Target, a PRC-barrel domain-containing protein from Candidatus Woesearchaeota: MKNISETYDMKVFTDQGAYFGDVNEAMVTATKVTGWRIKATRGSYLTRVIQNAKGVIVPHQLVQSIGDIMIINKAAVPSTREDDGQEQVDMTEHPSED

Starting design, a 77-residue minibinder: SNLDFDGELRPLYQFVINHLRRAGTAAVELEPSVTDEDAREIIRRARLRARRRGIEFDATYRRDEEGTLTISFRRRQ

Here is the predicted structure of the unmutated complex.
Amino acid sequence: MKNISETYDMKVFTDQGAYFGDVNEAMVTATKVTGWRIKATRGSYLTRVIQNAKGVIVPHQLVQSIGDIMIINKAAVPSTREDDGQEQVDMTEHPSED
Amino acid sequence: SNLDFDGELRPLYQFVINHLRRAGTAAVELEPSVTDEDAREIIRRARLRARRRGIEFDATYRRDEEGTLTISFRRRQ
Repeated sequence: MKNISETYDMKVFTDQGAYFGDVNEAMVTATKVTGWRIKATRGSYLTRVIQNAKGVIVPHQLVQSIGDIMIINKAAVPSTREDDGQEQVDMTEHPSED
Repeated sequence: SNLDFDGELRPLYQFVINHLRRAGTAAVELEPSVTDEDAREIIRRARLRARRRGIEFDATYRRDEEGTLTISFRRRQ
């Protein structure tokens, strides 16, 4: 169990051992932690994969463990592979204007 | 800033779509050299890719005091 203050600057690794980035802060509601701002650092996977990225938000549900380091599910990690395995099961494909 | 919207930014679009599907929100923080016009183009391309997967979203962007550009996405459906 960790206080939120103990997570600042914690190193984040994927479940395959790759260094992803460092915790910048927790994102919370009145009742729970919802996600984590992870900053891109020199040598981190996040820096290598997303052009011009300084950080991302990782949903809390993709965090596997928090101890001396944070472990995230590889599903939270951007892929460099071209992936067109799209499944279209939603019949509401229509344009929406913002 | 001359971004490669169709190549180097593909992981960003994949990240956004995956997080919208799994958590209903996504956010990326980008270096100050990314312009407002770049942000609008990123949003446009993310929207086209998300629509192929049945995902509609709202998006906004903002800058902090250091100029860091954050694009935030929220699923409508």

The target's site includes the I50–A53 loop, the K54–P59 strand, R37 on another strand, and residues around L62 and A75–S79. Structures and outcomes here are all predictions, with no affinity measurements behind them. Mutations always refer to the binder, and each variant is built on and compared with the template, the best design so far.

Q: F15, in the binder's first helix, packs against target V56 and P78. If we introduce F15R, should we expect the binder to improve?

A: No, expect a steep decline. The variant has no reliable modelled pose, so its contacts are unknown. A charged side chain is probably a poor match for this hydrophobic patch.

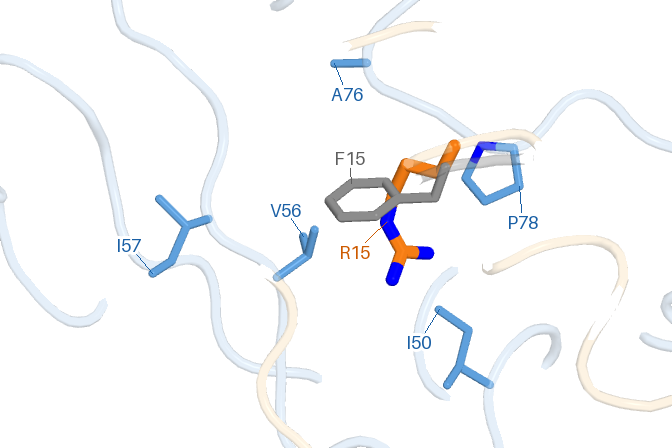
F15R near target I50, V56, I57, A76 and P78, with the old side chain gray, the new one orange and target residues blue. Each close-up shows one of several predicted models, with close polar atoms joined by dashes; a bond that most other predictions lack is treated as absent in the text.

Q: Binder loop residue E31 lies against target N52 and K54 and shares a backbone hydrogen bond with N52. Does E31P improve predicted binding?

A: No, it is roughly neutral. Proline, which has no backbone NH, keeps the packing but loses that bond. The pose shifts and binder H19 loses its bond to target I57, yet these losses seem affordable.

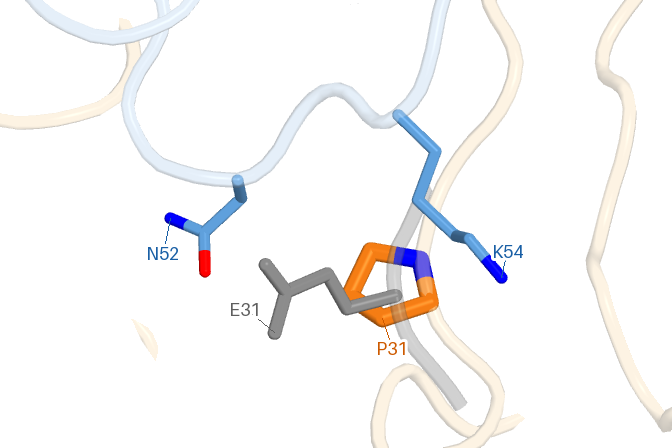
E31P beside target N52 and K54.

Q: L9, in the first helix, only grazes target Q51. Assuming L9G is built, would it beat the template?

A: Most likely, yes, and L9G is carried forward. Glycine also just grazes Q51, but the pose shifts: the backbone of binder D4 now bonds to Q51, while H19, E29 and L30 give up some contacts. Removing the side chain may let the binder settle differently against the target loop.

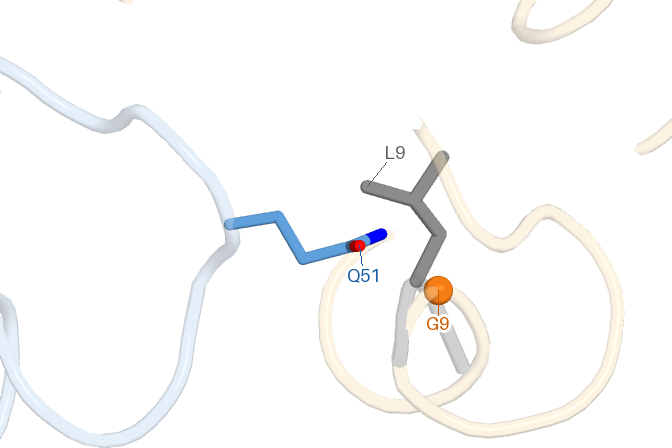
L9G near target Q51, with the old binder laid onto the new pose.

Q: E8, in the binder's opening loop, rests on target Q51. Does E8P leave the predicted affinity intact?

A: No, predicted affinity drops. Proline only brushes target V49 and Q51, although binder Q14 gains contact with target P78. The weaker contact or the stiffer backbone may be responsible.

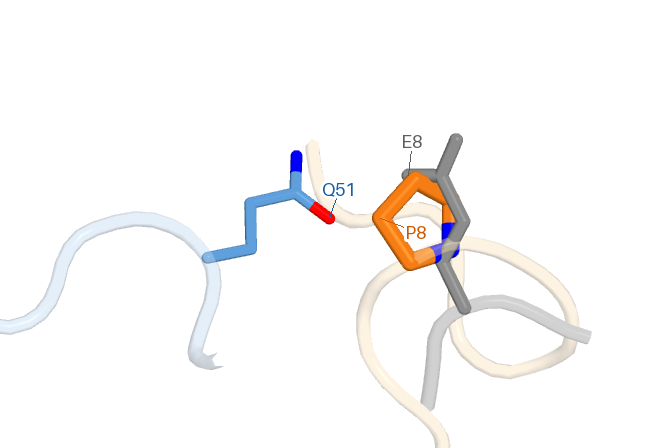
E8P beside target Q51.

Q: E29, on the binder's first strand, forms a salt bridge with target R37 and pairs its backbone with K54 and G55. Does modelled binding survive E29I intact?

A: Yes, essentially unchanged, so the template stays. Isoleucine keeps the backbone pairing and packs against target R37, G55 and V56, while binder V28 loses touch with V56. Nonpolar packing can apparently stand in for the salt bridge.

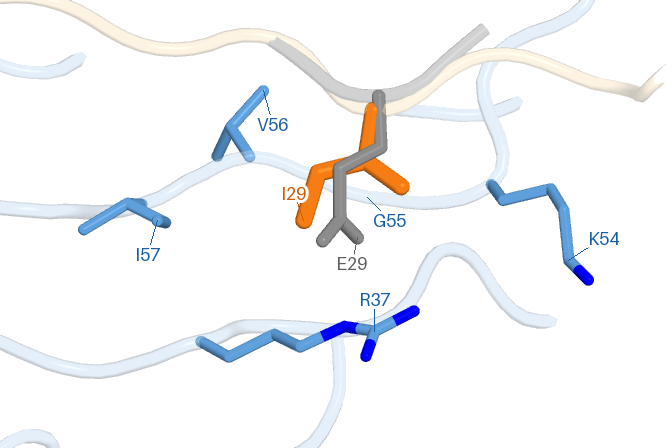
E29I with target R37 and the K54–I57 strand.

Q: L30, on the same strand, lightly touches target I50 through K54. If we introduce L30R, should we expect an improvement?

A: No, expect a large decline. Arginine bonds to the backbone of target Q51, but the pose shifts and binder L3, D4 and E8 all lose their hold on that residue. The new bond seems to come at the expense of the opening loop's fit.

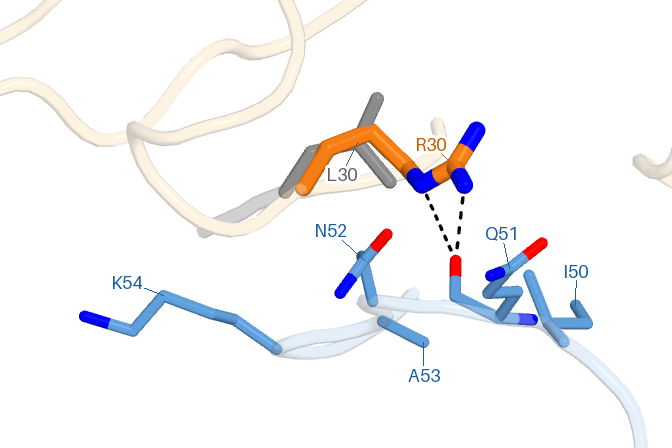
L30R facing target I50 through K54.

Q: L3, in the opening loop, packs against target Q51 and N52. Does L3F improve predicted binding?

A: Yes, and it joins L9G in the template. Phenylalanine packs only on Q51, and binder E8 loses its packing there, so the contacts alone do not explain the gain. A flat ring may simply sit better against the glutamine.

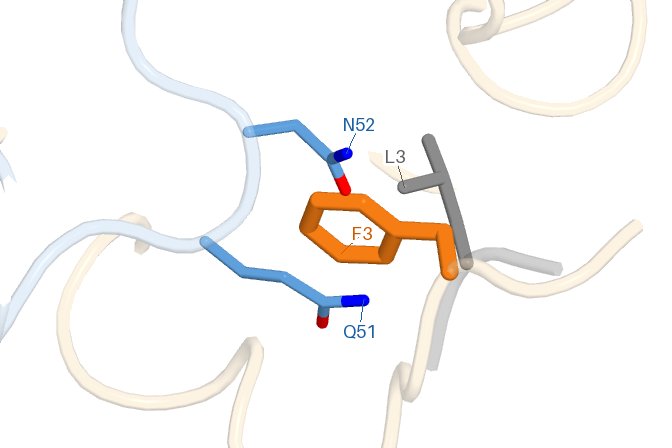
L3F beside target Q51 and N52.

Q: The backbone of loop residue N2 bonds to target Q51. In the first helix, G9 grazes Q51 and N18 grazes target A75 and V77. Would N2S/G9L/N18F beat the template?

A: Probably not; it would fall far short. S2 keeps the bond, L9 still grazes Q51, and F18 packs on target L62, A75 and A76, but binder D4 loses its bond to Q51. Undoing the helpful L9G is a plausible cause, though the three effects cannot be separated.

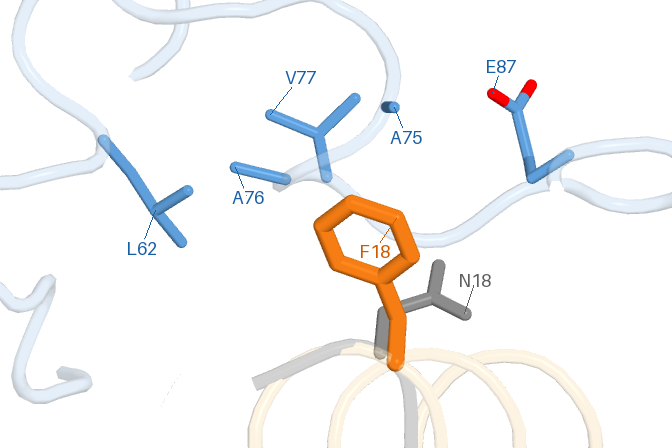
N18F with target L62, A75, A76, V77 and E87.

Q: D4, in the opening loop, hydrogen-bonds to target Q51 through its backbone. Does D4H leave the predicted affinity intact?

A: No, predicted affinity falls. Histidine packs against Q51, but the bond is gone, which suggests that packing is a poor substitute here.

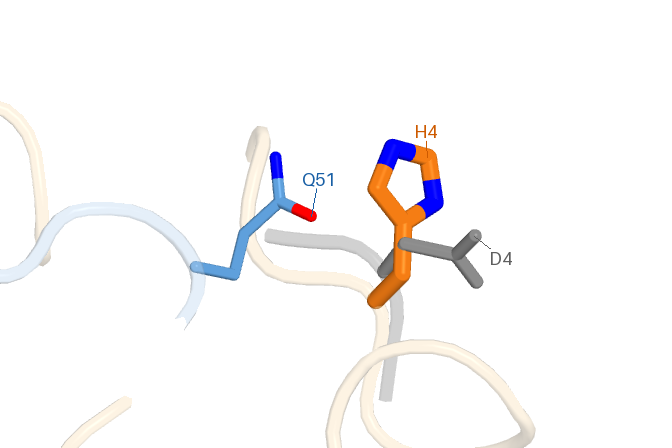
D4H beside target Q51.

Q: Binder E8 now only brushes target V49 and Q51, N18 grazes A75 and V77, and E29 bridges to R37. Does modelled binding survive E8T/N18F/E29L intact?

A: No, it weakens. T8 packs on target I50, F18 hardly reaches A75, and L29 keeps the strand pairing while packing on R37 and G55–I57. The pose shifts, taking binder F3 and D4 off Q51 and F15 off I50. Those losses may explain the decline, but no single mutation can be blamed.

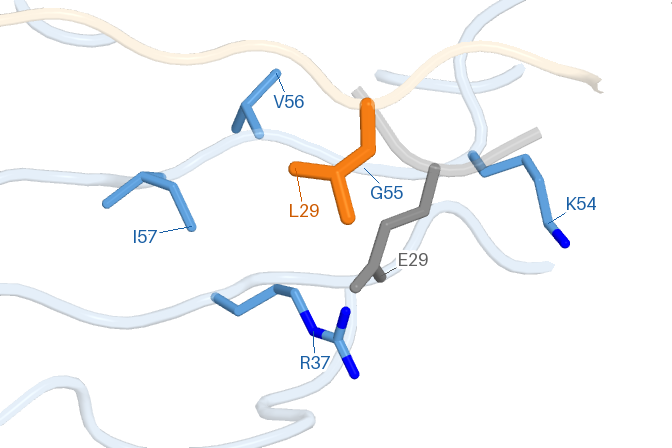
E29L with target R37 and the K54–I57 strand.

Q: Binder F15 packs on target I50, V56 and P78, E29 bridges to R37, and E31 bonds to N52 and lies against K54. If we introduce F15L/E29I/E31A, should we expect an improvement?

A: Yes, improvement is expected, and all three enter the template. L15 covers the same hydrophobic patch, I29 packs on target R37, K54 and G55, and A31 keeps the backbone bond to N52. Binder Q14 gains contact with P78, while T68 loses its bond to K54. E29I was neutral alone, hinting that the gain comes from the other two or from the combination.

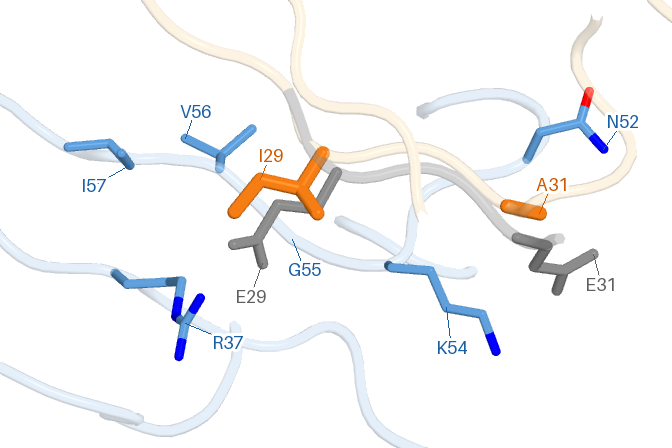
E29I and E31A with target R37, N52 and the K54–I57 strand.

Q: Binder D4 still makes its backbone bond to target Q51. Does D4K improve predicted binding?

A: No, it makes little difference. Lysine keeps the bond and adds packing on Q51, while binder N2 loses its own bond there. Taken with D4H, this suggests that the backbone bond at position 4 matters more than the charge.

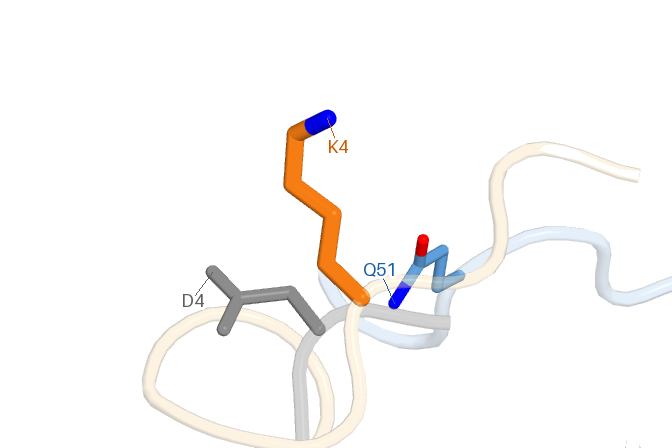
D4K beside target Q51.

Q: Binder F3 rests on target Q51, L15 on I50, V56 and P78, and I29 on R37, K54 and G55. Would the reversion F3L/L15F/I29E beat the template?

A: Probably not; it would fall well short. L3 still touches Q51 and E29 regains its salt bridge, but F15 misses target I50. Binder N2 also loses its bond to Q51, and N18 its bond to the A75 backbone. The earlier results make F3L and L15F the likelier causes.

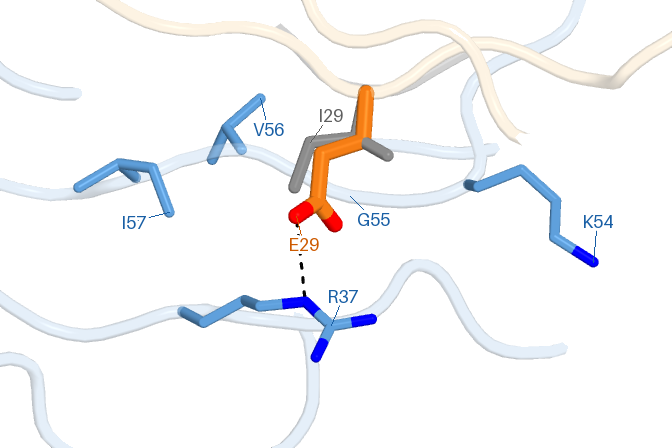
I29E with target R37 and the K54–I57 strand.

Q: A23, late in the first helix, packs against target P59. Does A23L leave the predicted affinity intact?

A: No, predicted affinity drops sharply. Leucine reaches target P59, Q61 and L62, but binder H19 loses its packing on P59 and L62, and N18 its bond to A75. The larger side chain probably props this part of the helix away from the target.

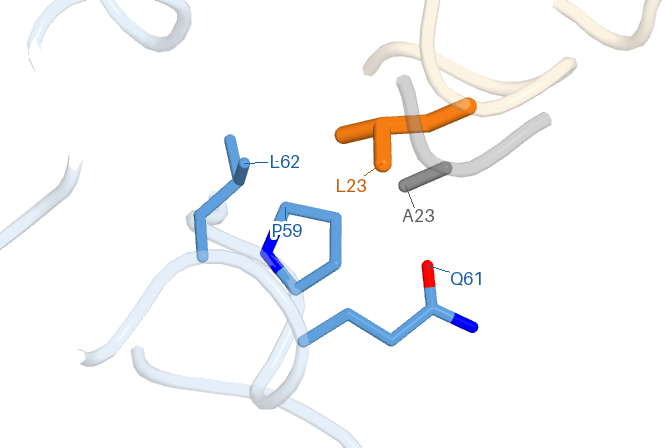
A23L with target P59, Q61 and L62.

Q: Binder I29 packs on target R37, K54 and G55 and pairs with the strand backbone. Does modelled binding survive I29E alone?

A: Yes, intact, and the template keeps isoleucine. Glutamate preserves those contacts and restores the R37 salt bridge, with no net benefit. This supports the idea that the triple reversion suffered mainly at position 3, position 15 or both.

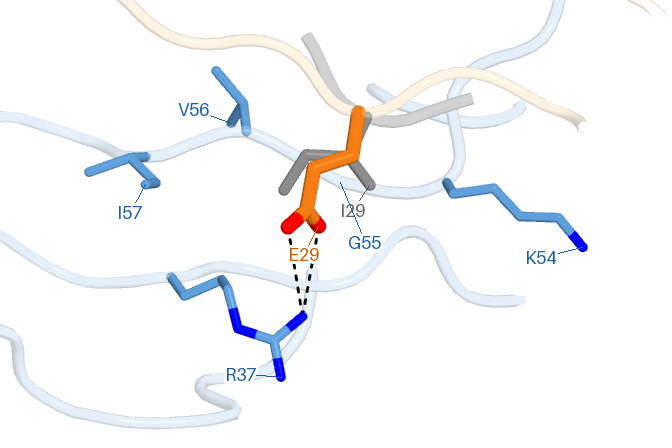
I29E on its own, with target R37 and the K54–I57 strand.

Q: Binder R21, in the first helix, has no steady target contact, while strand residue A27 and loop residue A31 pair their backbones with target I57 and N52, respectively. If we introduce R21F/A27S/A31Y, should we expect an improvement?

A: No, expect no meaningful change. F21 makes no steady contact either, both backbone pairings remain, and Y31 spreads over target N52, A53 and K54. As the pose shifts, binder N2 and F3 move from Q51 to N52, D4 loses its bond and E8 packs on I50. Gains and losses may cancel.

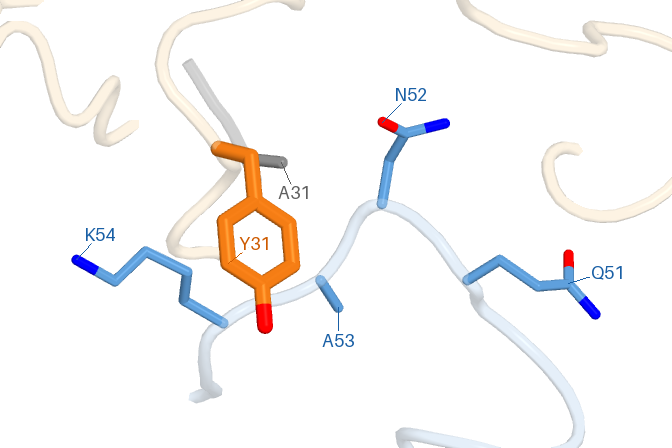
A31Y with target Q51, N52, A53 and K54.

Q: Binder E8 makes only glancing contact with target V49 and Q51. Does E8D improve predicted binding?

A: No, it is about even. Aspartate brushes the same residues, and binder N2 loses its bond to Q51. Shortening the side chain while keeping its charge seems harmless at this marginal contact.

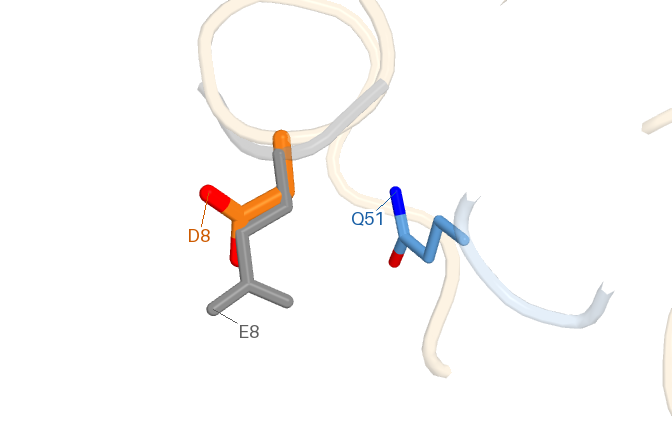
E8D beside target Q51.

Q: In the first helix, L12 packs on target I50 and Q14 on P78, while binder R49, in the second helix, has no steady target contact. Would L12N/Q14F/R49K beat the template?

A: Probably not; it would trail by a wide margin. N12 leaves I50 and only grazes target V49, F14 packs on P78 and S79, and K49 still has no steady contact. The pose shifts, pulling binder F3 and D4 off Q51 and P11 off V49. Making position 12 polar is the likeliest cause, though it is not tested alone.

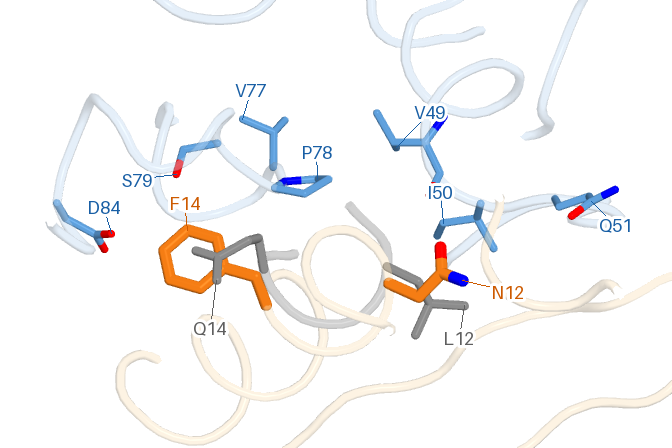
Q14F and L12N with target V49–Q51, V77–S79 and D84.

The best design overall is L3F/L9G/F15L/E29I/E31A, which has a confidently modelled interface and is predicted to bind far better than the start.

Final sequence: SNFDFDGEGRPLYQLVINHLRRAGTAAVILAPSVTDEDAREIIRRARLRARRRGIEFDATYRRDEEGTLTISFRRRQ

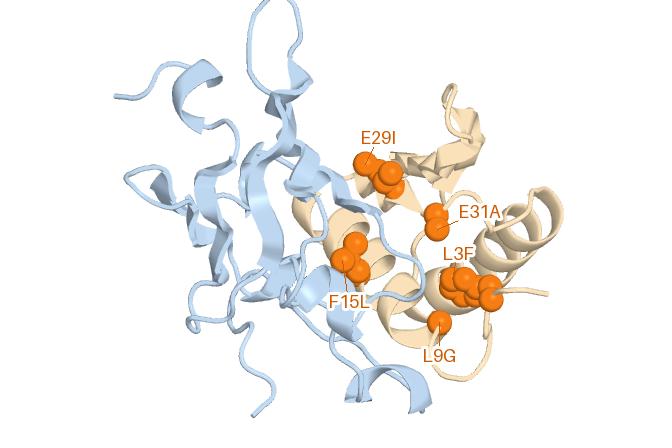
The final complex, with the target pale blue, the binder pale orange and the side chains that differ from the start as orange spheres.

Against this target, the predictions favor hydrophobic side chains on the binder's first helix: P11, L12 and L15 together cover target V49, I50, V56 and P78. Further along, binder N18 bonds to the target backbone at A75 and V77, and H19 bonds to A76 while packing on V58, P59 and L62. A small residue at position 23 appears to leave room for these contacts.

At target Q51, they favor phenylalanine at binder position 3 and glycine at 9, with backbone hydrogen bonds from positions 2, 4 and 9. Binder positions 27, 29 and 31 pair their backbones with the target between N52 and I57 and are more tolerant of side-chain changes. Isoleucine and glutamate serve equally at 29, so the R37 salt bridge looks optional.

The predictions argue against arginine at 15 or 30, leucine at 23, proline at 8 and histidine at 4, and, less certainly, against a polar residue at 12 or phenylalanine at 18. A new contact often fails to pay when it displaces those already holding the opening loop and first helix on the target.